Tuning a minibinder against the Rhodococcus toxin RelE

The most distinctive residue at this site is a proline near the start of one of the target's helices, where it offers a rigid, nonpolar ring in a neighborhood full of lysines. The target is the addiction module toxin RelE from Rhodococcus, possibly just one domain of it, and the binder is a 90-residue miniprotein. All structures and binding effects here come from computation, and none has been measured.

Target sequence: MAIEIEEEEPKKVYYVGSCEKDIKKFPTDVADDIASAIDMVAHGEEPDDFKPMKSVGAGVYEIRERDGDTWYRVFYVAKLGDTVYVLHAFRKNQNKTPPKDLATGQQRYKLAVQLAAGE

Starting binder: HNNGNLELAEALAAGMNEEEYERTMAFLYSVMGMLISAILAGSPSPEEIIRLLEDFTEFMATIIEESGYATEDDREYAESVRDFIEEARQ

Predicted structure:
């Protein structure tokens, strides 16, 4: 069994704004699953449950996690150079993503683009 | 006026290709997101910003209905912004 990753260097992970703090407030199992999914993305792999989020920005996806009847979402973008930007993490109380969470994601996407362009 | 804006949106939708649709939607998402953020931040003139957001939302809804390229996510976004506007006015 190969212990090492297949010669690829993983991308760096950057949590925008309060995102890391917000994830830590989720149930431990959810936070661990999110961390594992982000690590997969950093290694160039696809998380188990994700979808595009063009409304947030080009190349933005959402990771979808669940704890019982409660759903959690994490917006991220991985195509901005050597860094995975984790944009926004929130509890989803409805079928639709709340406009405030989309707007937060959009603002942090713009910041991620600026950060990536500066480096 | 309202009829002019709706006619303009319909004409644009009828003539746009998928790439133009995607660019139009990206612009609308960006502008509407900025307006939503201004409302949430406690803008001194929320009524005017809400009205502008509503105008963009209805323009977006018309593009969605007439273009043939809309995704379910586009439709869900437009509906949720209408809900946000209703709540913001209460």
């Amino acid at each position: 069994m190969a212990i090492e990753i297949e010669e690829e260097e993983p991308k760096k992970v950057y949590y925008v704004g309060s995102c890391e703090k917000d994830i830590k407030k989720f149930p431990t199992d959810v936070a661990d699953d999110i961390a594992s999914a982000i690590d997969m993305v950093a290694h160039g792999e696809e998380p188990d449950d994700f979808k595009p989020m063009k409304s947030v920005g080009a190349g933005v996806y959402e990771i979808r996690e669940r704890d019982g009847d409660t759903w959690y979402r994490v917006f991220y973008v991985a195509k901005l150079g050597d860094t995975v930007y984790v944009l926004h993490a929130f509890r989803k109380n409805q079928n639709k993503t709340p406009p405030k969470d989309l707007a937060t994601g959009q603002q942090r996407y713009k910041l991620a683009v600026q950060l990536a362009a500066g480096e | 006026h309202n009829n002019g804006n709706l006619e303009l949106a319909e004409a644009l939708a009828a003539g746009m290709n998928e790439e133009e649709y995607e660019r139009t939607m990206a612009f609308l998402y960006s502008v509407m997101g900025m307006l939503i953020s201004a409302i949430l931040a406690g803008s001194p003139s929320p009524e005017e910003i809400i009205r502008l957001l509503e105008d963009f939302t209805e323009f977006m809804a018309t593009i969605i209905e007439e273009s043939g390229y809309a995704t379910e996510d586009d439709r869900e976004y437009a509906e949720s912004v209408r809900d946000f506007i209703e709540e913001a006015r209460q």

That proline is the target's Pro99, and the binder approaches it with its second and fourth helices. Each mutant makes one swap in the baseline, meaning the best design so far, and is compared with it.

We begin with arginine in place of Glu22, a residue on the binder's second helix that forms a salt bridge with the target's Lys54. Carrying this swap, the modelled complex appears less stable than the baseline. No reliable binding pose emerges, but a likely cause is the positive charge now facing a lysine. Glu22 stays.

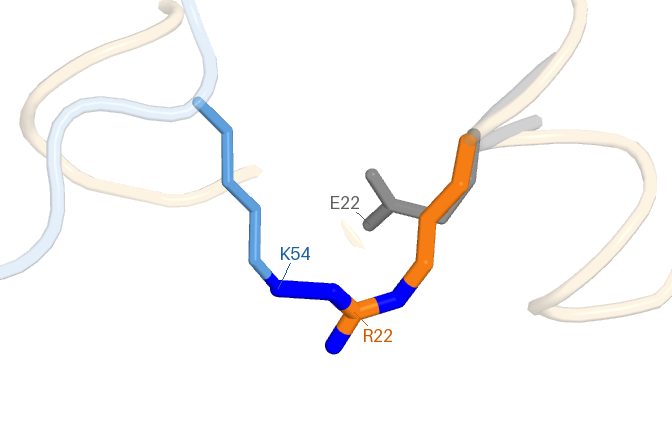
Arginine in place of Glu22 near Lys54, with the old side chain in gray, the new one in orange and target residues in blue. Here and below, any dashes link polar atoms that lie close in one sampled model; some don't hold up in repeat predictions, and the text doesn't count them.

Next comes arginine in place of Ile36, farther along that helix, where the isoleucine rests against the target's Pro99 and Ala103. With it, the binder's predicted interaction is far weaker than the baseline's. Its placement is uncertain, and I suspect a long, charged side chain cannot settle onto this small nonpolar patch.

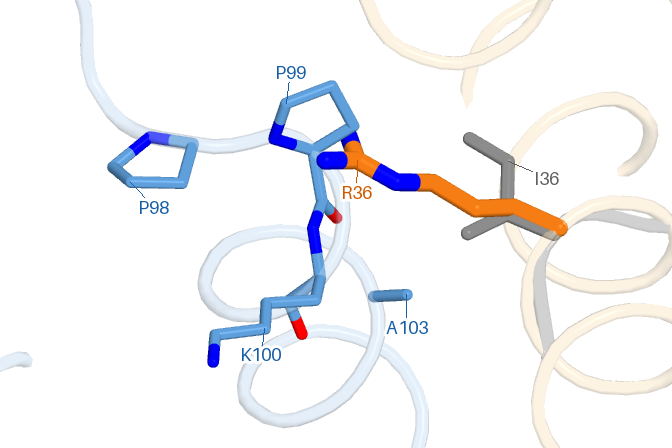
Arginine in place of Ile36, laid onto the earlier design's pose, with the target's Pro98, Pro99, Lys100 and Ala103.

On the fourth helix, take tyrosine in place of Val81, which also touches the target's Pro99. This swap is expected to strengthen the complex, and it joins the baseline. Tyr81 has the same partner as the valine, so the contacts alone don't explain the gain. Aromatic rings often stack well against proline, and the broader face may cover it better.

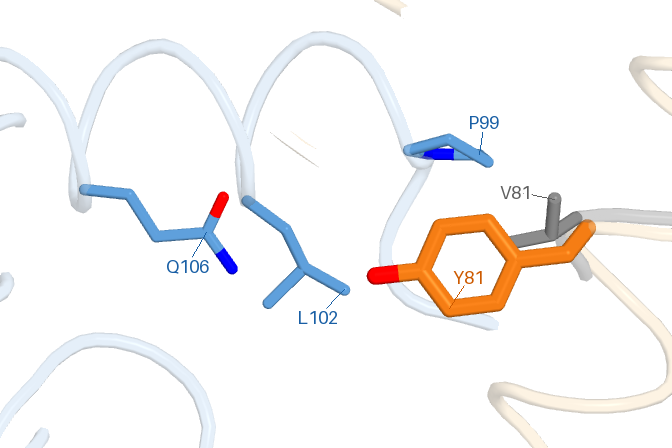
Tyrosine in place of Val81, with the target's Pro99, Leu102 and Gln106.

Another mutant has methionine in place of Ile36, the residue over the target's Pro99 and Ala103. After this swap, the predicted affinity is much lower, and the pose is unresolved. Methionine is uncharged, so charge need not be the whole story with the arginine. Both reach farther than isoleucine, which suggests that room here is limited.

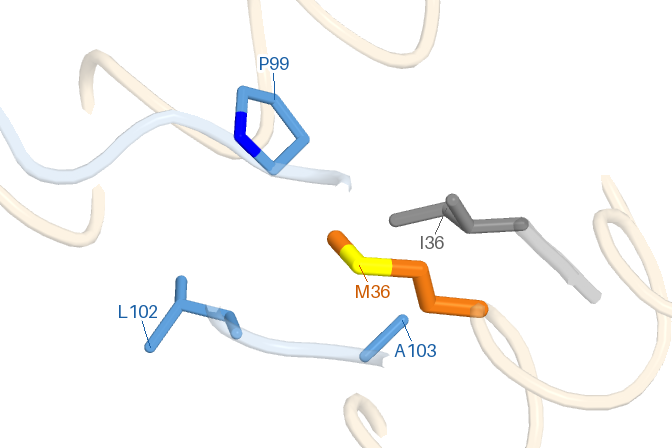
Methionine in place of Ile36, with the target's Pro99, Leu102 and Ala103.

Now consider valine in place of Ser80, a small fourth-helix residue nestled against the target's Lys96 and Pro99. The computed complex looks far less stable than the baseline. There is no trustworthy pose to inspect, but valine removes a hydroxyl and adds a branch close to the backbone, and either could hurt in a close fit.

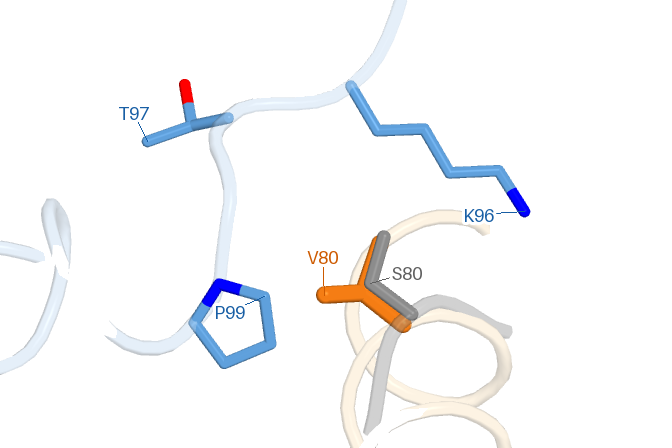
Valine in place of Ser80, with the target's Lys96, Thr97 and Pro99.

One turn back, we have tryptophan in place of Tyr77, whose ring lies against the target's Ser55, Thr97 and Leu102. This binder is predicted to interact more weakly than the baseline, and it finds no dependable position on the target. The double ring may be too bulky for the space between those loop residues and the leucine.

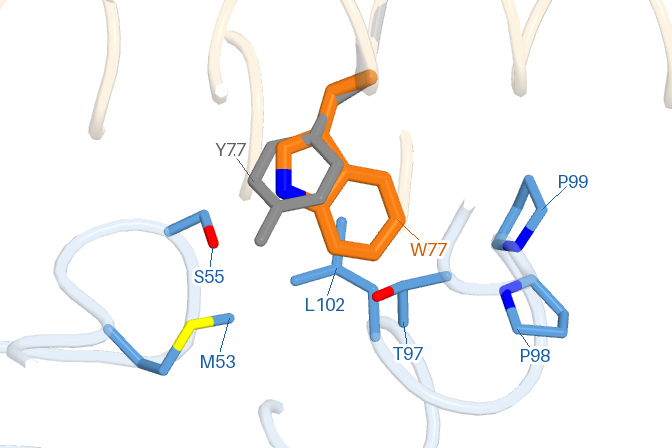
Tryptophan in place of Tyr77, with the target's Met53, Ser55, Thr97, Pro98, Pro99 and Leu102.

Earlier on the fourth helix is glutamate in place of Asp73, which makes a salt bridge with Lys51 on a target strand. The swap is expected to weaken the complex greatly, and it leaves the pose in doubt. The charge is unchanged, so the extra methylene may put the carboxylate in the wrong spot, though the known contact hardly accounts for so large a loss.

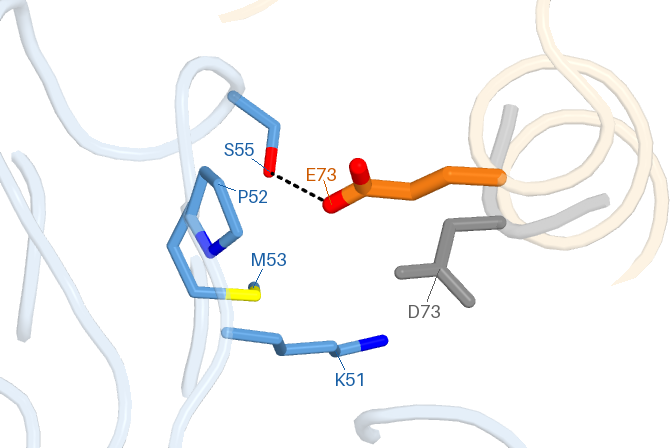
Glutamate in place of Asp73, with the target's Lys51, Pro52, Met53 and Ser55.

Back on the second helix, take serine in place of Tyr29. The tyrosine leans on the target's Ser55 and has a hydrogen bond to Gln106 that involves the backbone. After the swap, the computed affinity is far lower, with no convincing pose. Tyrosine spans a target loop and a target helix, and serine is presumably too short to link them.

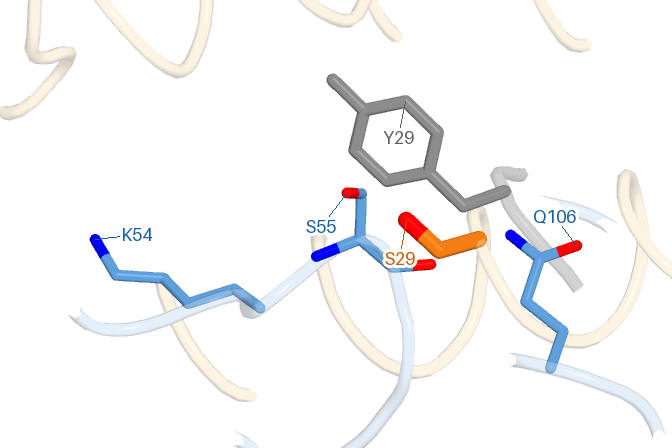
Serine in place of Tyr29, with the target's Lys54, Ser55 and Gln106.

Then there is valine in place of Ile36, again at the contact with the target's Pro99 and Ala103. The modelled complex appears more stable, so Val36 joins Tyr81 in the baseline. Valine keeps both contacts, and the binder's Tyr81 now also reaches the target's Leu102. Losing one carbon may let the binder seat more closely, which would fit the poor showing of the longer arginine and methionine.

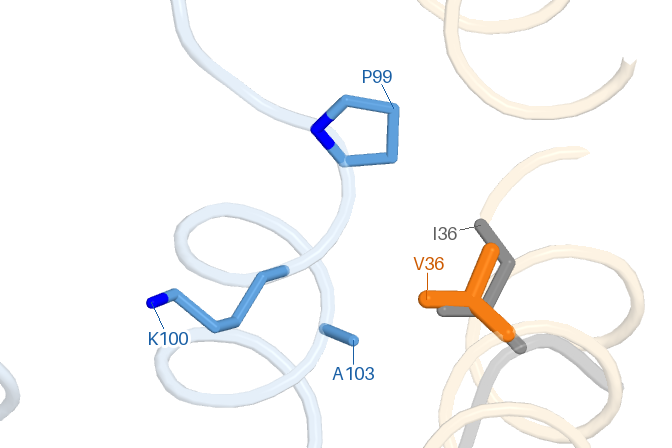
Valine in place of Ile36, with the target's Pro99, Lys100 and Ala103.

The next mutant has histidine in place of Tyr77, which in this baseline contacts the target's Ser55 and Leu102. Its predicted interaction is stronger than the baseline's, and His77 is carried forward. The histidine retains both contacts and adds a hydrogen bond to Ser55, although the binder's Ser37 loses one to the target's Gln107. A compact ring with a polar edge seems to suit this spot better than the larger tyrosine or tryptophan.

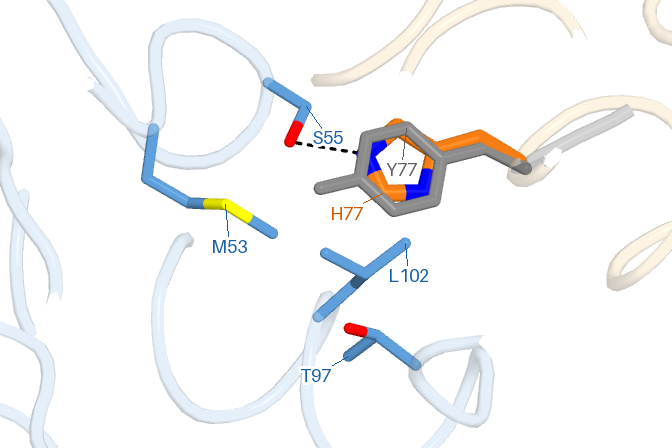
Histidine in place of Tyr77, with the target's Met53, Ser55, Thr97 and Leu102.

Now take isoleucine in place of Ser80. The serine at this stage hydrogen bonds to the backbone of the target's Thr97 while touching Pro99. The swap is expected to weaken the complex severely. Ile80 lies against Lys96 and Pro99 but cannot make that bond, and the binder's Tyr81 comes away from Pro99 and Leu102. A new salt bridge from the binder's Asp74 to the target's Lys54 does not compensate. Together with the valine result, this suggests that branched, nonpolar side chains here wedge the helix out of position.

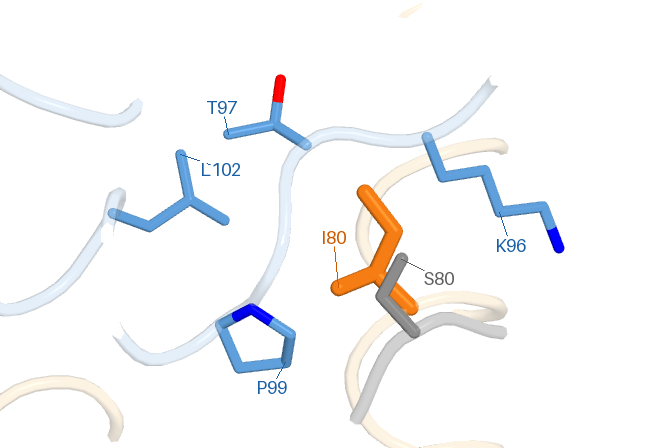
Isoleucine in place of Ser80, with the target's Lys96, Thr97, Pro99 and Leu102.

On the second helix, we try methionine in place of Ala26, which has no consistent contact with the target. Afterward, the predicted affinity is about the same, so the alanine stays. Met26 reaches the target's Ala58, and the bond between the binder's Ser37 and the target's Gln107 returns. These additions apparently count for little, perhaps because they lie at the rim of the site.

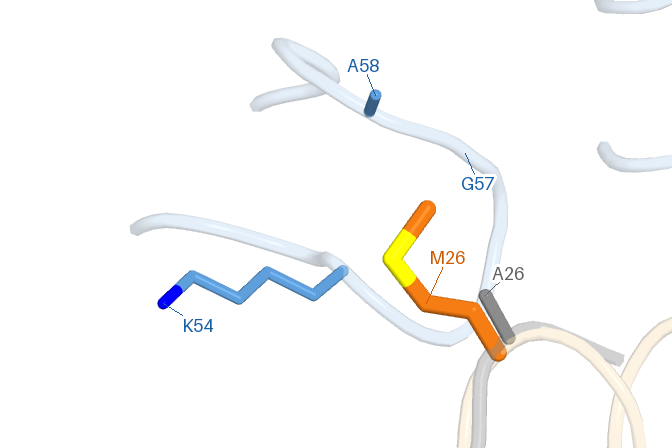
Methionine in place of Ala26, with the target's Lys54, Gly57 and Ala58.

A turn away comes tyrosine in place of Glu22, the salt bridge partner of the target's Lys54. The modelled complex appears about as stable as the baseline, which is kept. Tyr22 only grazes the lysine, so the salt bridge looks dispensable. That supports the idea that arginine suffered from bringing in a positive charge, more than from removing a negative one.

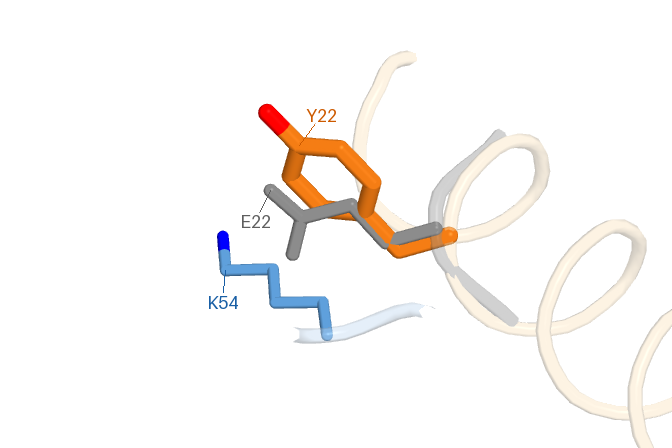
Tyrosine in place of Glu22, with the target's Lys54.

Farther along that helix is lysine in place of Leu40, which lies against the target's Lys100. The binder's computed interaction is much weaker than the baseline's. Lys40 makes no lasting contact with the target. Leucine probably uses the hydrocarbon stem of Lys100 as a nonpolar surface, whereas a second lysine would be repelled by its charged tip.

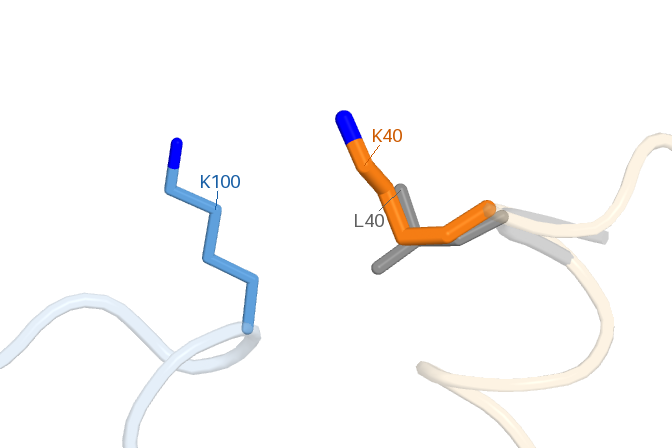
Lysine in place of Leu40, with the target's Lys100.

Consider methionine in place of Gly33, a second-helix residue that just brushes the target's Ala103 and Gln106. This swap is expected to weaken the complex sharply, and the binder can no longer be placed reliably. The glycine's faint contact is probably a sign of helices passing very close together, with no gap for a long side chain to fill.

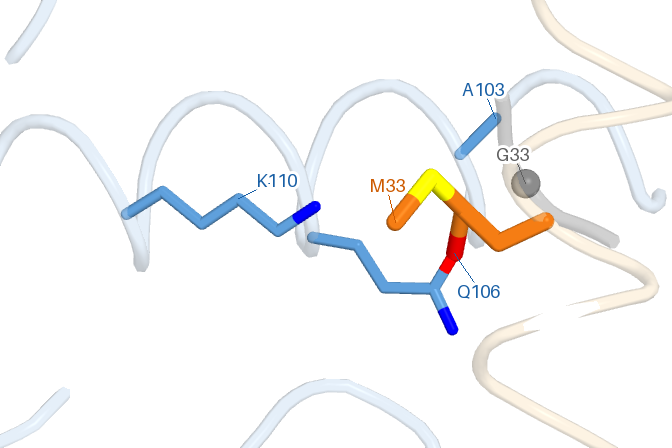
Methionine in place of Gly33, with the target's Ala103, Gln106 and Lys110.

On the fourth helix, take valine in place of Phe84, whose ring sits against the target's Pro99. After the swap, the predicted affinity is far lower. Val84 still touches the proline and the binder's Ser37 regains its bond to Gln107, but Ser80 loses its bond to the Thr97 backbone and Tyr81 loses hold of Pro99 and Leu102. The large ring seems to brace its neighbors against the target.

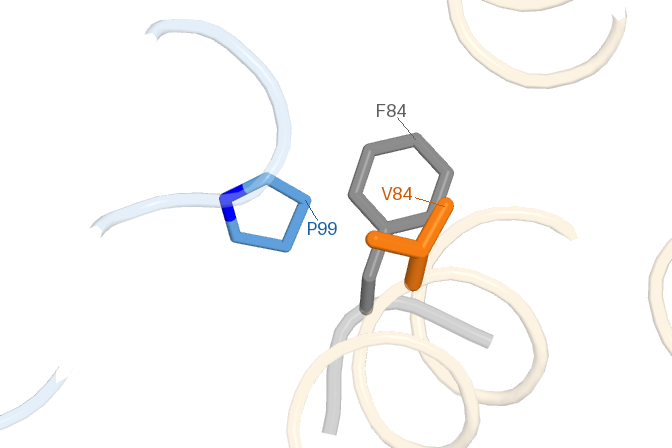
Valine in place of Phe84, with the target's Pro99.

Next is lysine in place of Tyr81, the ring covering the target's Pro99 and Leu102. The modelled complex appears much less stable than the baseline, and its arrangement is uncertain. A flexible, charged chain is likely a poor cover for these nonpolar residues, especially with so many target lysines around.

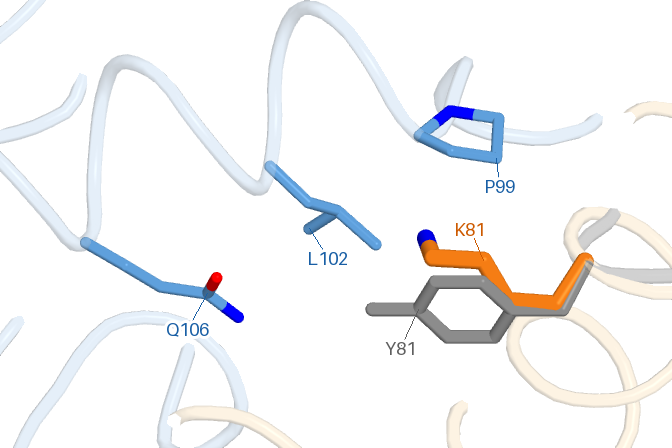
Lysine in place of Tyr81, laid onto the earlier design's pose, with the target's Pro99, Leu102 and Gln106.

Another mutant has alanine in place of His77, which hydrogen bonds to the target's Ser55 and rests against both it and Leu102. The predicted interaction is weaker than the baseline's. Ala77 has no regular contact with the target, so shrinking this position evidently helps only while the side chain can still reach its partners.

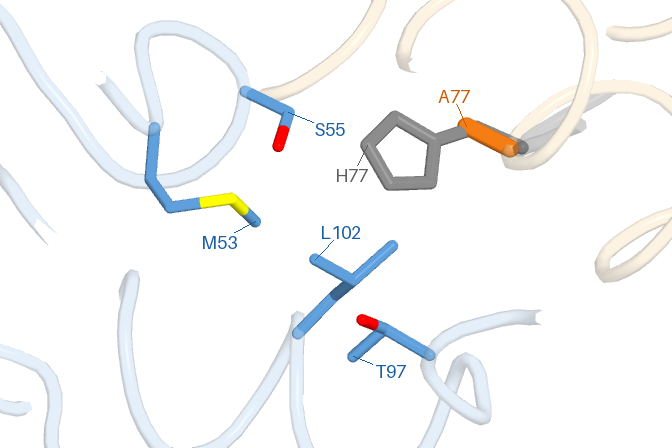
Alanine in place of His77, with the target's Met53, Ser55, Thr97 and Leu102.

Take also threonine in place of Tyr81, at the contact with the target's Pro99 and Leu102. The swap is expected to weaken the complex greatly, and no well-defined pose results. Threonine keeps a hydroxyl but is short, much like the original valine. Set beside valine and lysine, it points to the aromatic ring as the useful part of the tyrosine.

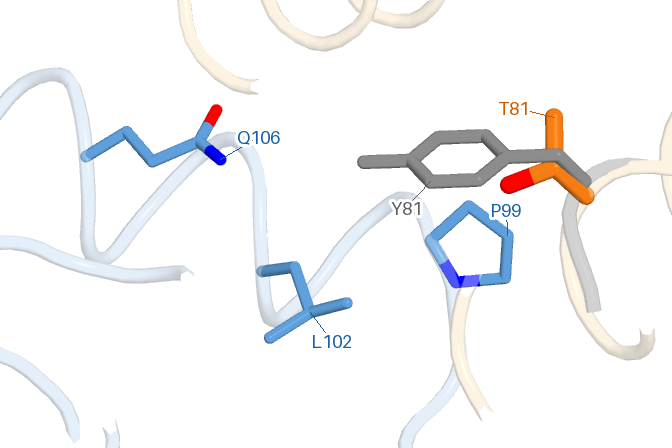
Threonine in place of Tyr81, with the target's Pro99, Leu102 and Gln106.

The best design overall has valine in place of Ile36, histidine in place of Tyr77 and tyrosine in place of Val81. It is predicted to bind far better than the starting binder, and its interface is modelled with confidence.

Final binder: HNNGNLELAEALAAGMNEEEYERTMAFLYSVMGMLVSAILAGSPSPEEIIRLLEDFTEFMATIIEESGYATEDDREHAESYRDFIEEARQ

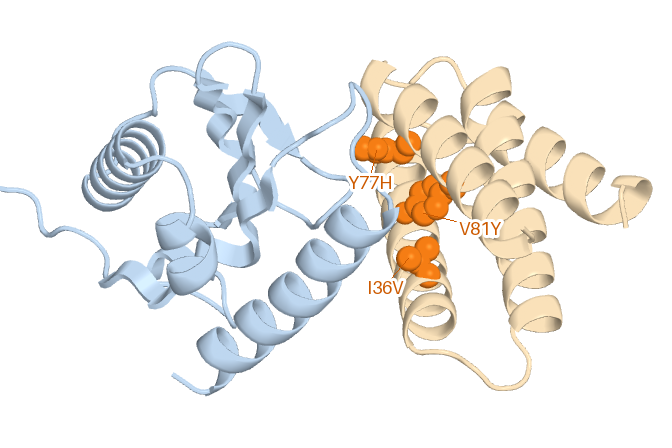
The whole final complex, with the target in pale blue, the binder in pale orange and the side chains that differ from the start as orange spheres.

For this target, the predictions favor a close, largely nonpolar wrap around Pro99 and its helix. On the binder, that means aromatic rings at 81 and 84, a short branched side chain at 36, glycine at 33, and leucine at 40 against the target's Lys100. The neighboring target loops are best met by serine at 80 for the Thr97 backbone, and by histidine at 77 and tyrosine at 29 on Ser55. Aspartate is preferred at 73, opposite Lys51. The binder's Asp83 and Ser30 also pair with the target's Lys96 and Lys110, though their importance is untested, while positions 22 and 26 tolerate some change.

The predictions argue against positive charge at binder positions 22, 36, 40 and 81, against added bulk at 33, 36, 77 and 80, and against trimming the rings at 29, 77, 81 and 84 down to small side chains.